The starting design was a 65-residue minibinder that lay against a largely helical surface of its target, a PIN domain-containing protein.

Target sequence: MYAEVDFLLALIKDDDWLGESAERIYREHHDEFWTSHYALLELMLIAYREDRNVEYVVANASELLEVRGDVDLVLAAASYVSEQGMTPFDAIHAVAAEGSPMVSSDSAYDDVAERVPLEENDGQRPPHIRSMPRRQGSGACPE

Starting binder: SERARRIARLERILEFAQRDPSLTVPPGIVLAARRIFGADHPVARELERLARARANGFRISDVPR

Modelled complex:
């Protein structure tokens, strides 16, 4: 059965009004559920807006159900949100870039990647914007 | 292995919950820990203890023992 974010919320949030129903359904069918990395991403956004521990919430969800798609991308992004204070979509982009230089006007990326600034659209640029030298340090996915 | 990743994730969840008393432990995590470790294992027992201690009313029919 496919579970979308409302089922994950009902299983994780202590005060959810659907909590008893969701837990009964989960217990009866727990090996039969799957979701997508999209629901996991939506859960991360909700956790961020509610000022929860984003990494903890996403880790719980990824353990409760089989998650199909790029689960490692979302887990790594959740770690960036919790440890670096990034917004969820900024963290997703930083992980998805895989060490490539990022063309952006958002200086938040300066802490986790090499950035090609958009806000300075005047002046000299290298003729080629290529992969930068191998990234080092704490900006990598936690592991 | 997938089992090894699940073990590591559940142990990390326990570590988070132990460091931050404001974190609740969902009953579904207790069920997952009992399946992976066995109900008598220290990780499963501690996750269940924290789930009961921190929730306003433990749910999922008070996870069978």
């Amino acid at each position: 059965m496919y579970a979308e974010v409302d089922f994950l919320l009902a299983l994780i949030k202590d005060d959810d009004w659907l909590g008893e129903s969701a837990e009964r359904i989960y217990r009866e069918h727990h090996d039969e559920f799957w979701t997508s990395h999209y629901a996991l991403l939506e859960l991360m956004l909700i956790a961020y807006r509610e000022d929860r521990n984003v990494e903890y919430v996403v880790a719980n969800a990824s353990e409760l159900l089989e998650v199909r798609g790029d689960v490692d991308l979302v887990l790594a992004a959740a770690s960036y949100v919790s440890e670096q204070g990034m917004t969820p979509f900024d963290a997703i982009h930083a992980v998805a870039a895989e060490g490539s230089p990022m063309v952006s006007s958002d200086s938040a990326y300066d802490d986790v990647a090499e950035r090609v600034p958009l806000e300075e659209n005047d002046g000299q640029r290298p003729p080629h914007i290529r992969s930068m030298p191998r990234r080092q340090g704490s900006g990598a996915c936690p592991e | 292995s997938e089992r090894a990743r699940r073990i590591a994730r559940l142990e990390r969840i326990l570590e988070f919950a132990q460091r931050d008393p404001s974190l609740t432990v969902p009953p579904g995590i207790v069920l997952a820990a009992r399946r992976i470790f066995g109900a008598d294992h220290p990780v499963a027992r501690e996750l269940e203890r924290l789930a009961r201690a921190r929730a306003n009313g433990f749910r999922i029919s008070d996870v069978p023992r």

Structures and outcomes alike were computed rather than measured, with the effect of each change inferred from a prediction of the interface.

On the binder's first helix, Arg6 and Arg9 formed salt bridges with target Glu63, while Ile13 and Phe16 joined the loop residue Leu23 around target Tyr56. Binder Pro26 and Ile29 met target Asn60, and Arg35, farther along the second helix, paired with target Asp31. In the binder's tail, Arg59 and Ile60 reached target Glu20 and Glu23, respectively. Each mutant was made from the best design so far, called the reference, and compared with it.

The first mutant combined F16A and L23K. Both original side chains rested on target Tyr56, and Phe16 also touched target Glu55. Introducing the pair brought a large decline in predicted binding, and no reliable pose emerged. Shortening one hydrophobic side chain and putting a charge on the other probably stripped the tyrosine of its cover, though the two effects could not be separated.

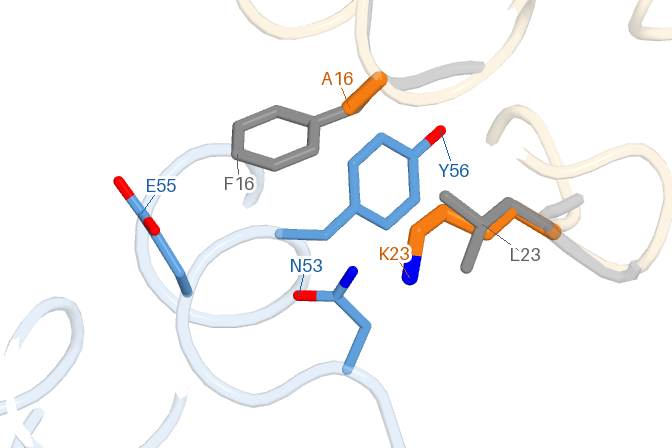
F16A and L23K overlaid on the earlier pose near target Asn53, Glu55 and Tyr56, with old side chains gray, new ones orange and target residues blue. Each close-up shows one of several predicted models, with close polar atoms joined by dashes; the text counts only contacts that most of the models share.

Next came I13V, L31F and N56D. Binder Ile13 sat against target Tyr56, Ala59 and Asn60, whereas Leu31 and Asn56 only grazed target Tyr26 and Asp14, respectively. Built from the starting design, this mutant was the weaker predicted binder. Its placement was uncertain. The loss of a methyl group at the well-packed position 13 was one possible cause.

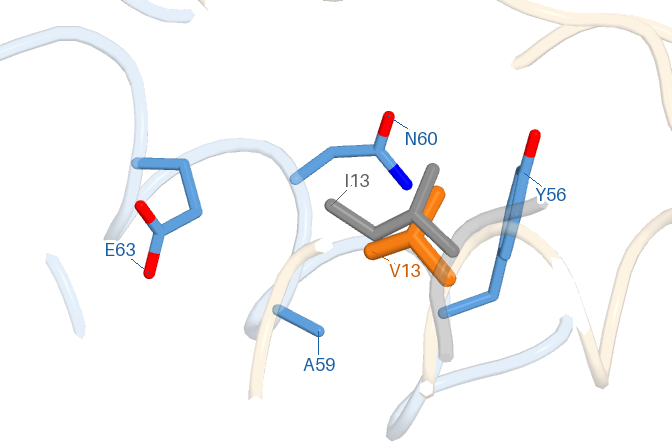
I13V beside target Tyr56, Ala59, Asn60 and Glu63.

Another mutant joined L31F to G28S and A53S. On the second helix, Gly28 and Leu31 brushed target Tyr26, the glycine also skimming target Leu64; Ala53, on the third, had no lasting contact. The combination seemed to help modelled binding, and all three replacements entered the reference. Ser28 now settled against target Tyr26 and Leu64, and Phe31 against Tyr26, Arg27 and His30, while Ser53 still had no steady partner. Fuller packing along the second helix was the likely benefit, but no single replacement could be credited.

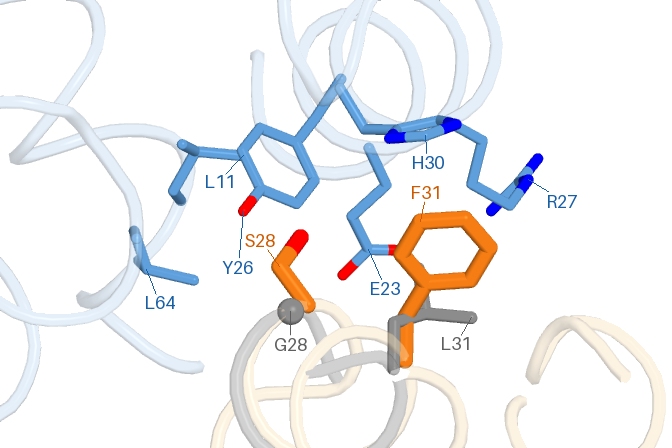
G28S and L31F with target Tyr26, Arg27, His30 and Leu64.

R59M removed a charge from the tail, where Arg59 by now made only glancing contact with target Glu23. The replacement left predicted binding about where it was and was not kept. Methionine merely brushed target Asp14, suggesting that neither side chain contributed much.

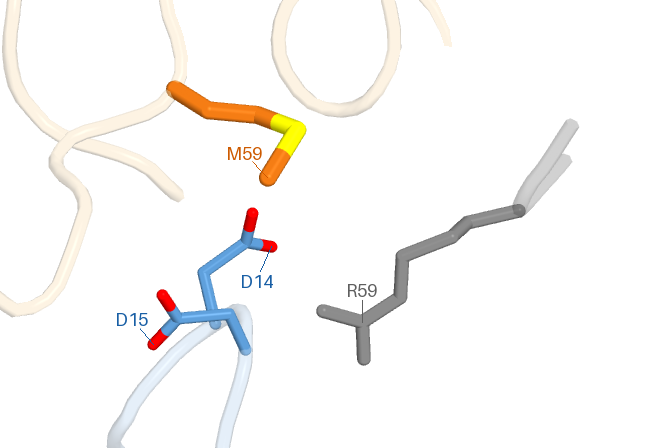
R59M near target Asp14 and Asp15, with the old binder overlaid on the new pose.

S28F put an aromatic ring where serine had met target Tyr26 and Leu64. Following this replacement, the binder was expected to hold the target less tightly. It could not be placed with confidence, perhaps because the helix approached too closely here to leave room for a ring.

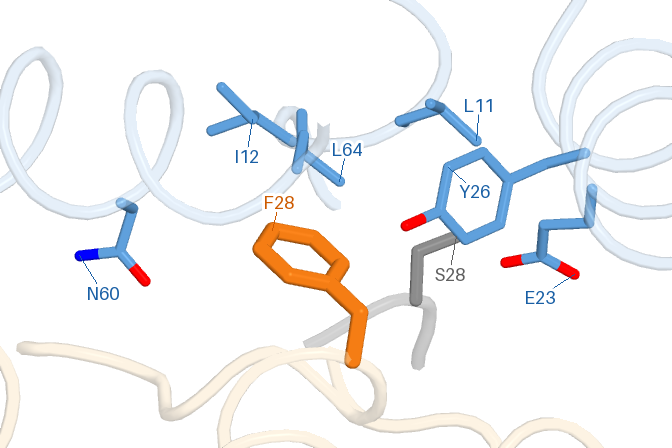
S28F among target Leu11, Ile12, Tyr26 and Leu64.

T24S, F31V and R35E were tried together. The loop residue Thr24 touched target Asp14 and made a backbone hydrogen bond to Tyr56. Phe31 covered target Tyr26, Arg27 and His30, and Arg35 engaged target His30 and Asp31. With these replacements came a steep fall in predicted binding and no dependable pose. A glutamate facing Asp31 would exchange attraction for repulsion, and the two smaller side chains may also have given up packing.

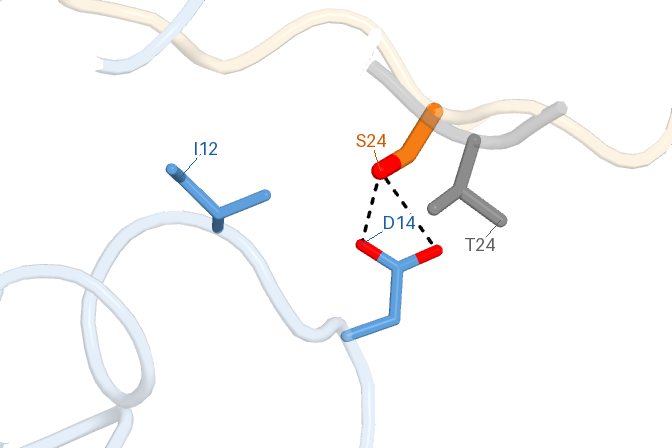
T24S beside target Ile12 and Asp14.

L23W and F31Q changed the leucine on target Tyr56 and the phenylalanine on target Tyr26, Arg27 and His30. Set against the reference, this mutant was by far the weaker binder in the prediction. No clear arrangement emerged. Tryptophan may have crowded the loop, and polar glutamine may have been a poor substitute for a flat, nonpolar ring.

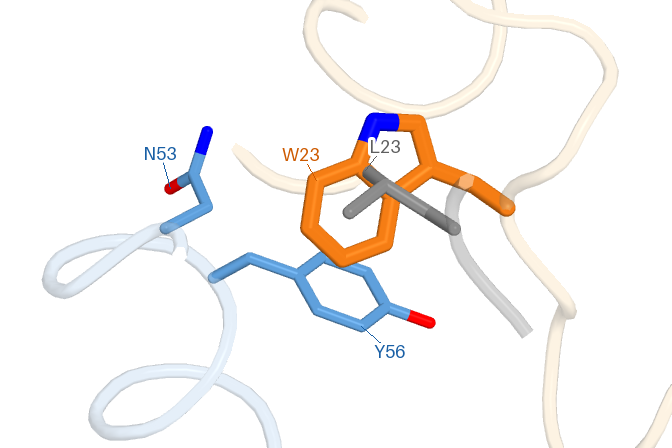
L23W near target Asn53 and Tyr56.

P26H replaced the proline just ahead of the second helix, which nestled against target Ile12 and Asn60. On its own, it appeared to hurt computed binding badly, leaving the pose unresolved. Proline both restrains the backbone and offers a compact nonpolar surface, and the larger, polar histidine presumably did neither.

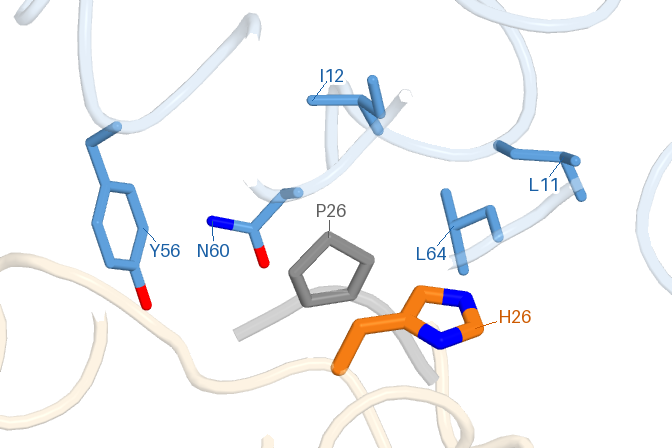
P26H among target Leu11, Ile12, Tyr56 and Asn60.

A17E, F31N and A32I involved two helices. Ala17 lightly touched target Tyr56, Ala32 skimmed target Tyr26 and Glu63, and Phe31 occupied its patch around target Arg27. Together the replacements severely impaired predicted binding. Without a trustworthy pose the cause stayed open: a charge beside Tyr56, the missing ring and added bulk at position 32 were all plausible.

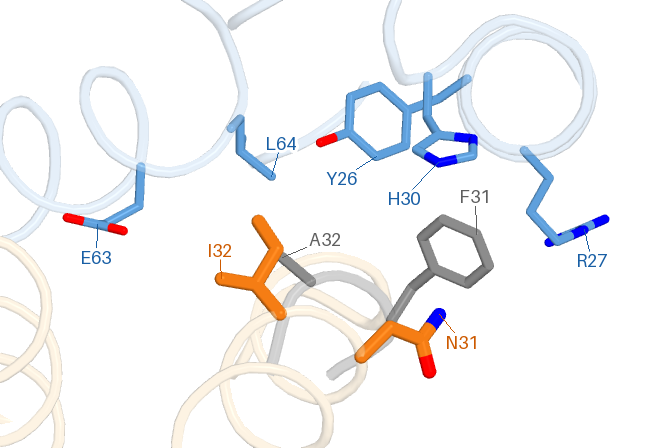
F31N and A32I with target Tyr26, Arg27, His30 and Glu63.

F16P, P27L and R59T followed. Phe16 lay on target Glu55 and Tyr56, while Pro27 pressed against target Glu23 and Arg59 grazed it. With these replacements, the binder was expected to bind far less tightly, and its position was ill defined. Proline lacks the amide hydrogen that a helix needs, so it may have distorted the first helix, although the other changes could have contributed.

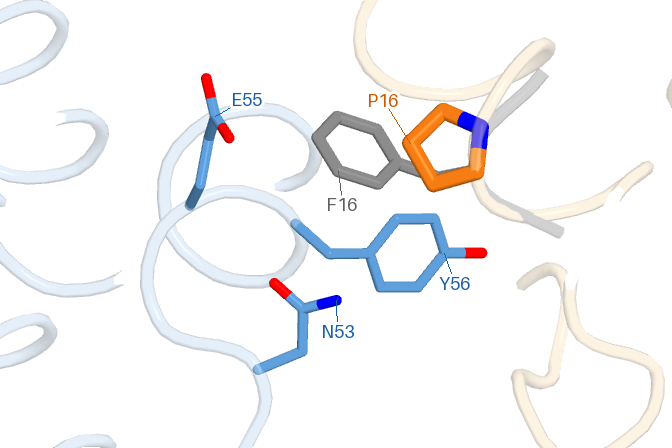
F16P near target Asn53, Glu55 and Tyr56.

I29S placed a small polar residue where isoleucine had lain on target Asn60, Glu63 and Leu64. The result was a decline in predicted binding. Ser29 formed a hydrogen bond to Asn60 but lost the packing. Elsewhere, binder Arg5 and Arg12 gained salt bridges to target Asp72 and Glu83, and Arg9 reached target Leu75. These additions apparently could not repay the loss of a fitted hydrophobic side chain.

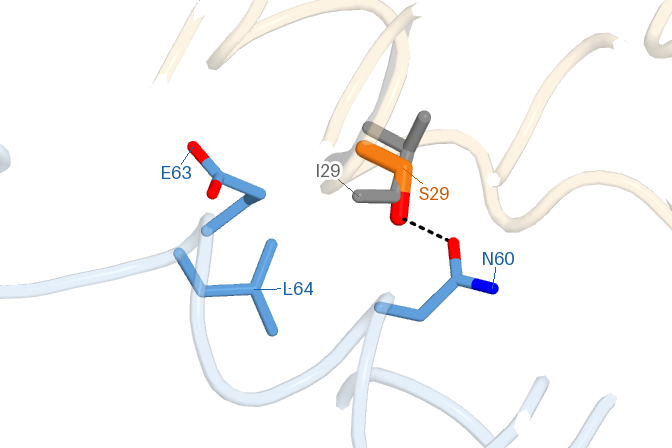
I29S beside target Asn60, Glu63 and Leu64.

I29H exchanged the same isoleucine for histidine. This mutant was a much weaker predicted binder than the reference and had no reliable pose. A rigid, polar ring probably matched neither the shape of the site nor the nonpolar surface of target Leu64.

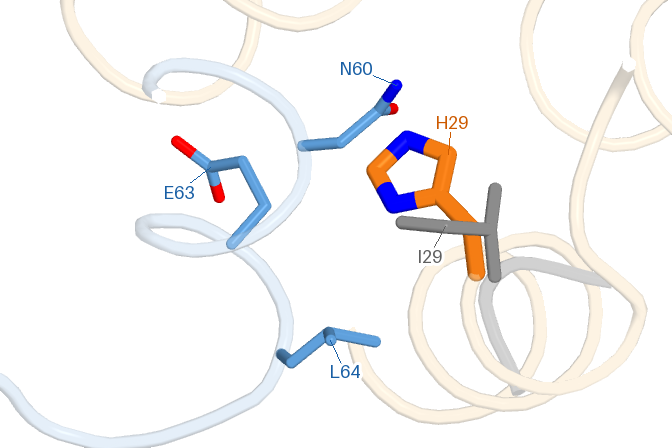
I29H beside target Asn60, Glu63 and Leu64.

L23F altered only the loop leucine resting on target Tyr56. It seemed to hurt modelled binding greatly, and the binder's placement became uncertain. Since phenylalanine is also hydrophobic, size and shape evidently mattered here, in keeping with the earlier mutant that carried tryptophan.

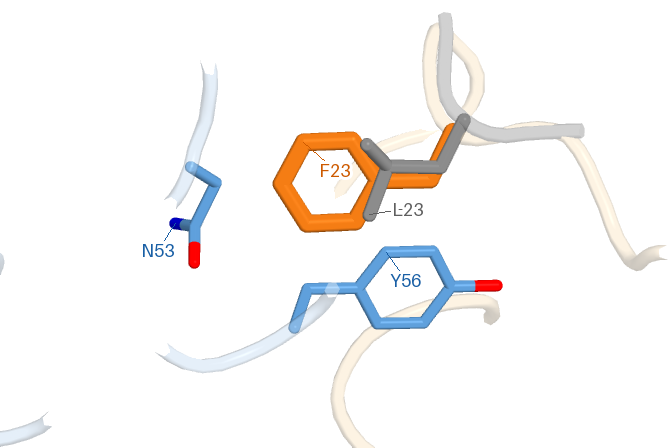
L23F near target Asn53 and Tyr56.

I29F offered target Asn60, Glu63 and Leu64 a nonpolar ring in place of isoleucine. It impaired predicted binding. Phe29 kept all three partners, but binder Ile13 lost its contact with target Glu63 and Pro26 its contact with Asn60, while Ser28 gained packing and a hydrogen bond to the backbone of target Leu11. The ring seemed to fit only by shifting its neighbours.

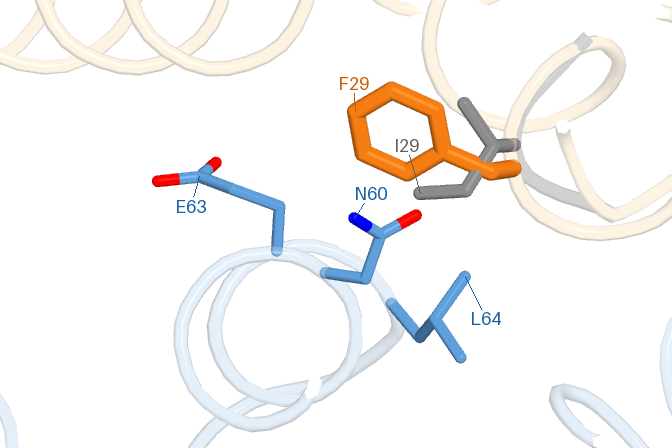
I29F beside target Asn60, Glu63 and Leu64.

A17W and F31Y enlarged the alanine that skimmed target Tyr56 and added a hydroxyl to the ring on target Tyr26, Arg27 and His30. Afterwards the binder was predicted to hold far less tightly, with no settled pose. The bulky tryptophan was a plausible cause, but the hydroxyl could not be excluded.

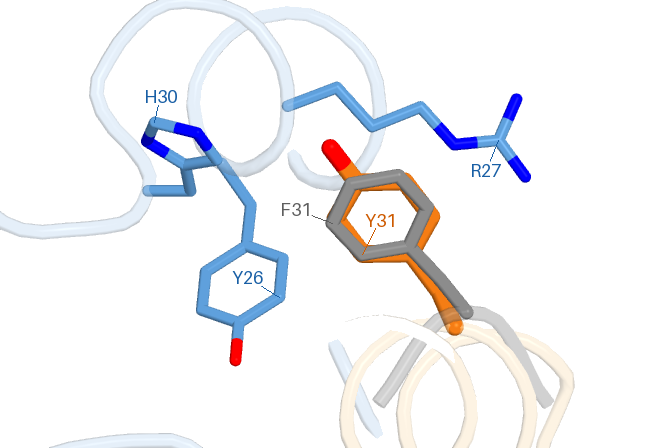
F31Y with target Tyr26, Arg27 and His30.

I13Y replaced an isoleucine surrounded in the reference by target Tyr56, Ala59, Asn60 and Glu63. Introducing it produced a large drop in computed binding and left the arrangement in doubt. Tyrosine was probably too big for so enclosed a site.

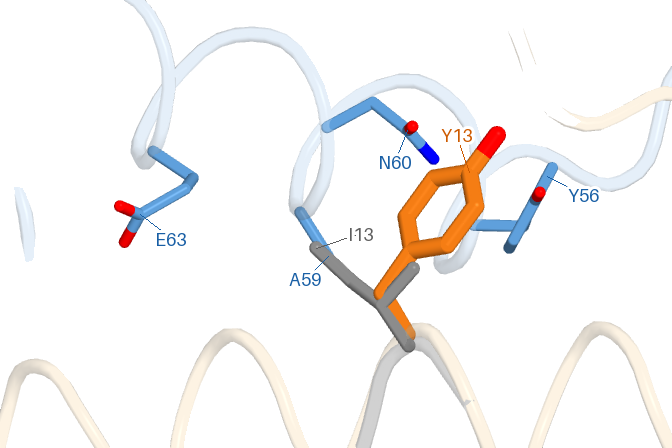
I13Y overlaid on the earlier pose among target Tyr56, Ala59, Asn60 and Glu63.

S28A removed the hydroxyl from the serine against target Tyr26 and Leu64. This mutant was the stronger predicted binder and became the reference. Ala28 retained the packing on Tyr26 only, and binder Ile13 eased away from target Tyr56. In the tail, Arg59 and Ile60 closed onto target Glu23, the isoleucine adding a backbone hydrogen bond. Alanine favors helices and may have suited this tight spot by staying small without burying a polar group.

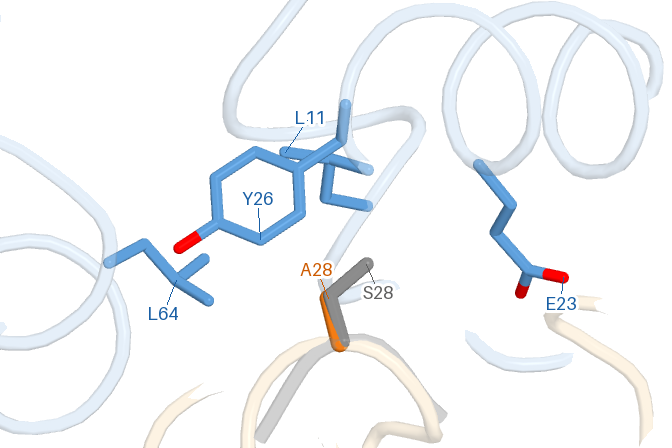
S28A among target Leu11, Glu23, Tyr26 and Leu64.

V25I, I29T and I60P were combined next. Val25 grazed target Tyr56, Ile29 held its site by target Leu64, and Ile60 made packing contacts and backbone hydrogen bonds with target Glu23 and Arg27. The set appeared to hurt predicted binding. Ile25 still only grazed the tyrosine, Thr29 traded packing for a hydrogen bond to target Asn60, and Pro60 had no lasting partner, with neighbouring Arg59 losing contacts too. Threonine echoed the serine result, but the loosened tail may have shared the blame.

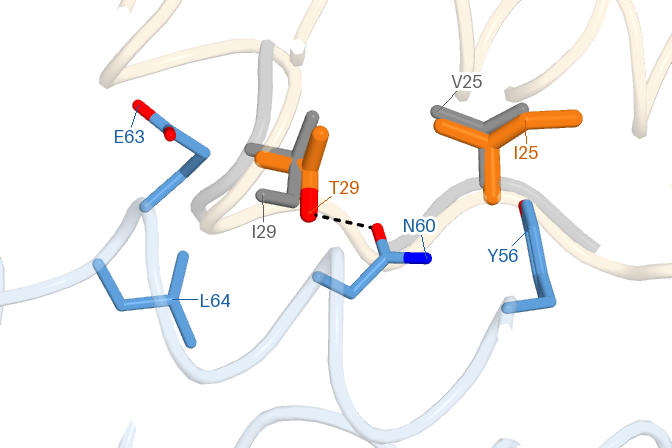
I29T and V25I with target Tyr56, Asn60, Glu63 and Leu64.

F16I and P64L changed the phenylalanine then lying on target Asn53, Glu55 and Tyr56, and a tail proline that brushed target Arg27. The pair improved predicted binding and was kept. Ile16 stayed on Glu55 and Tyr56, and Leu64 of the binder remained peripheral. Binder Ile13 and Ala17 now packed against Tyr56, and Arg9 against target Leu75, although Arg59 and Ile60 gave up contacts with Glu23. A smaller side chain at position 16 may have let the first helix sit closer, but neither replacement was tested alone.

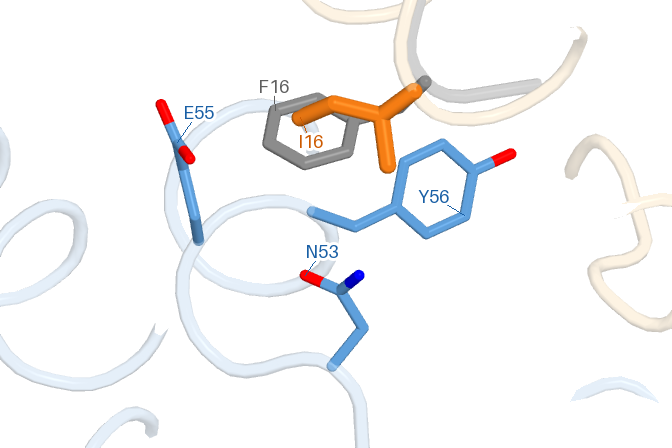
F16I near target Asn53, Glu55 and Tyr56.

This last mutant was the best design overall. It carried F16I, G28A, L31F, A53S and P64L relative to the start, had a confidently modelled interface, and was predicted to bind far better.

Final binder: SERARRIARLERILEIAQRDPSLTVPPAIVFAARRIFGADHPVARELERLARSRANGFRISDVLR

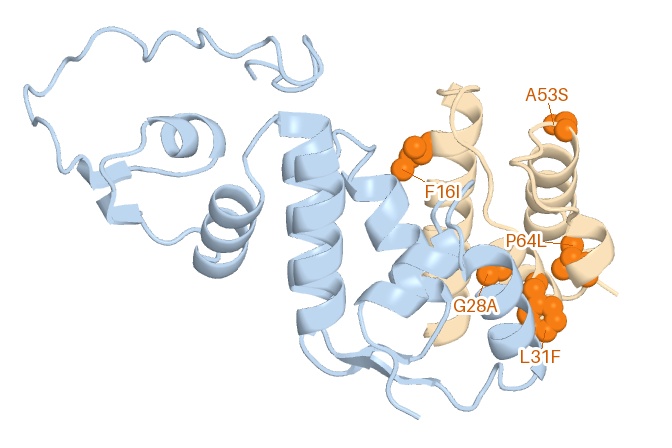
The final complex, with the target pale blue, the binder pale orange and side chains that differ from the start shown as orange spheres.

For this target, the predictions favored closely fitted aliphatic side chains at the centre of the interface: binder Ile13, Ile16, Ala17 and Leu23 around target Tyr56, Pro26 against target Ile12 and Asn60, and Ile29 on target Glu63 and Leu64. Beside target Tyr26 they favored a small residue at position 28, preferably alanine, and phenylalanine at 31, though that ring was never tested in isolation. Binder arginines at 6, 9, 12 and 35 complemented the acidic rim of target Glu63, Asp72, Glu55, Glu83 and Asp31, while the charge at 59 seemed dispensable. The predictions argued against aromatic rings at 13, 23, 28 and 29, against histidine at 26, and against polar residues at 29, even where they gained a hydrogen bond.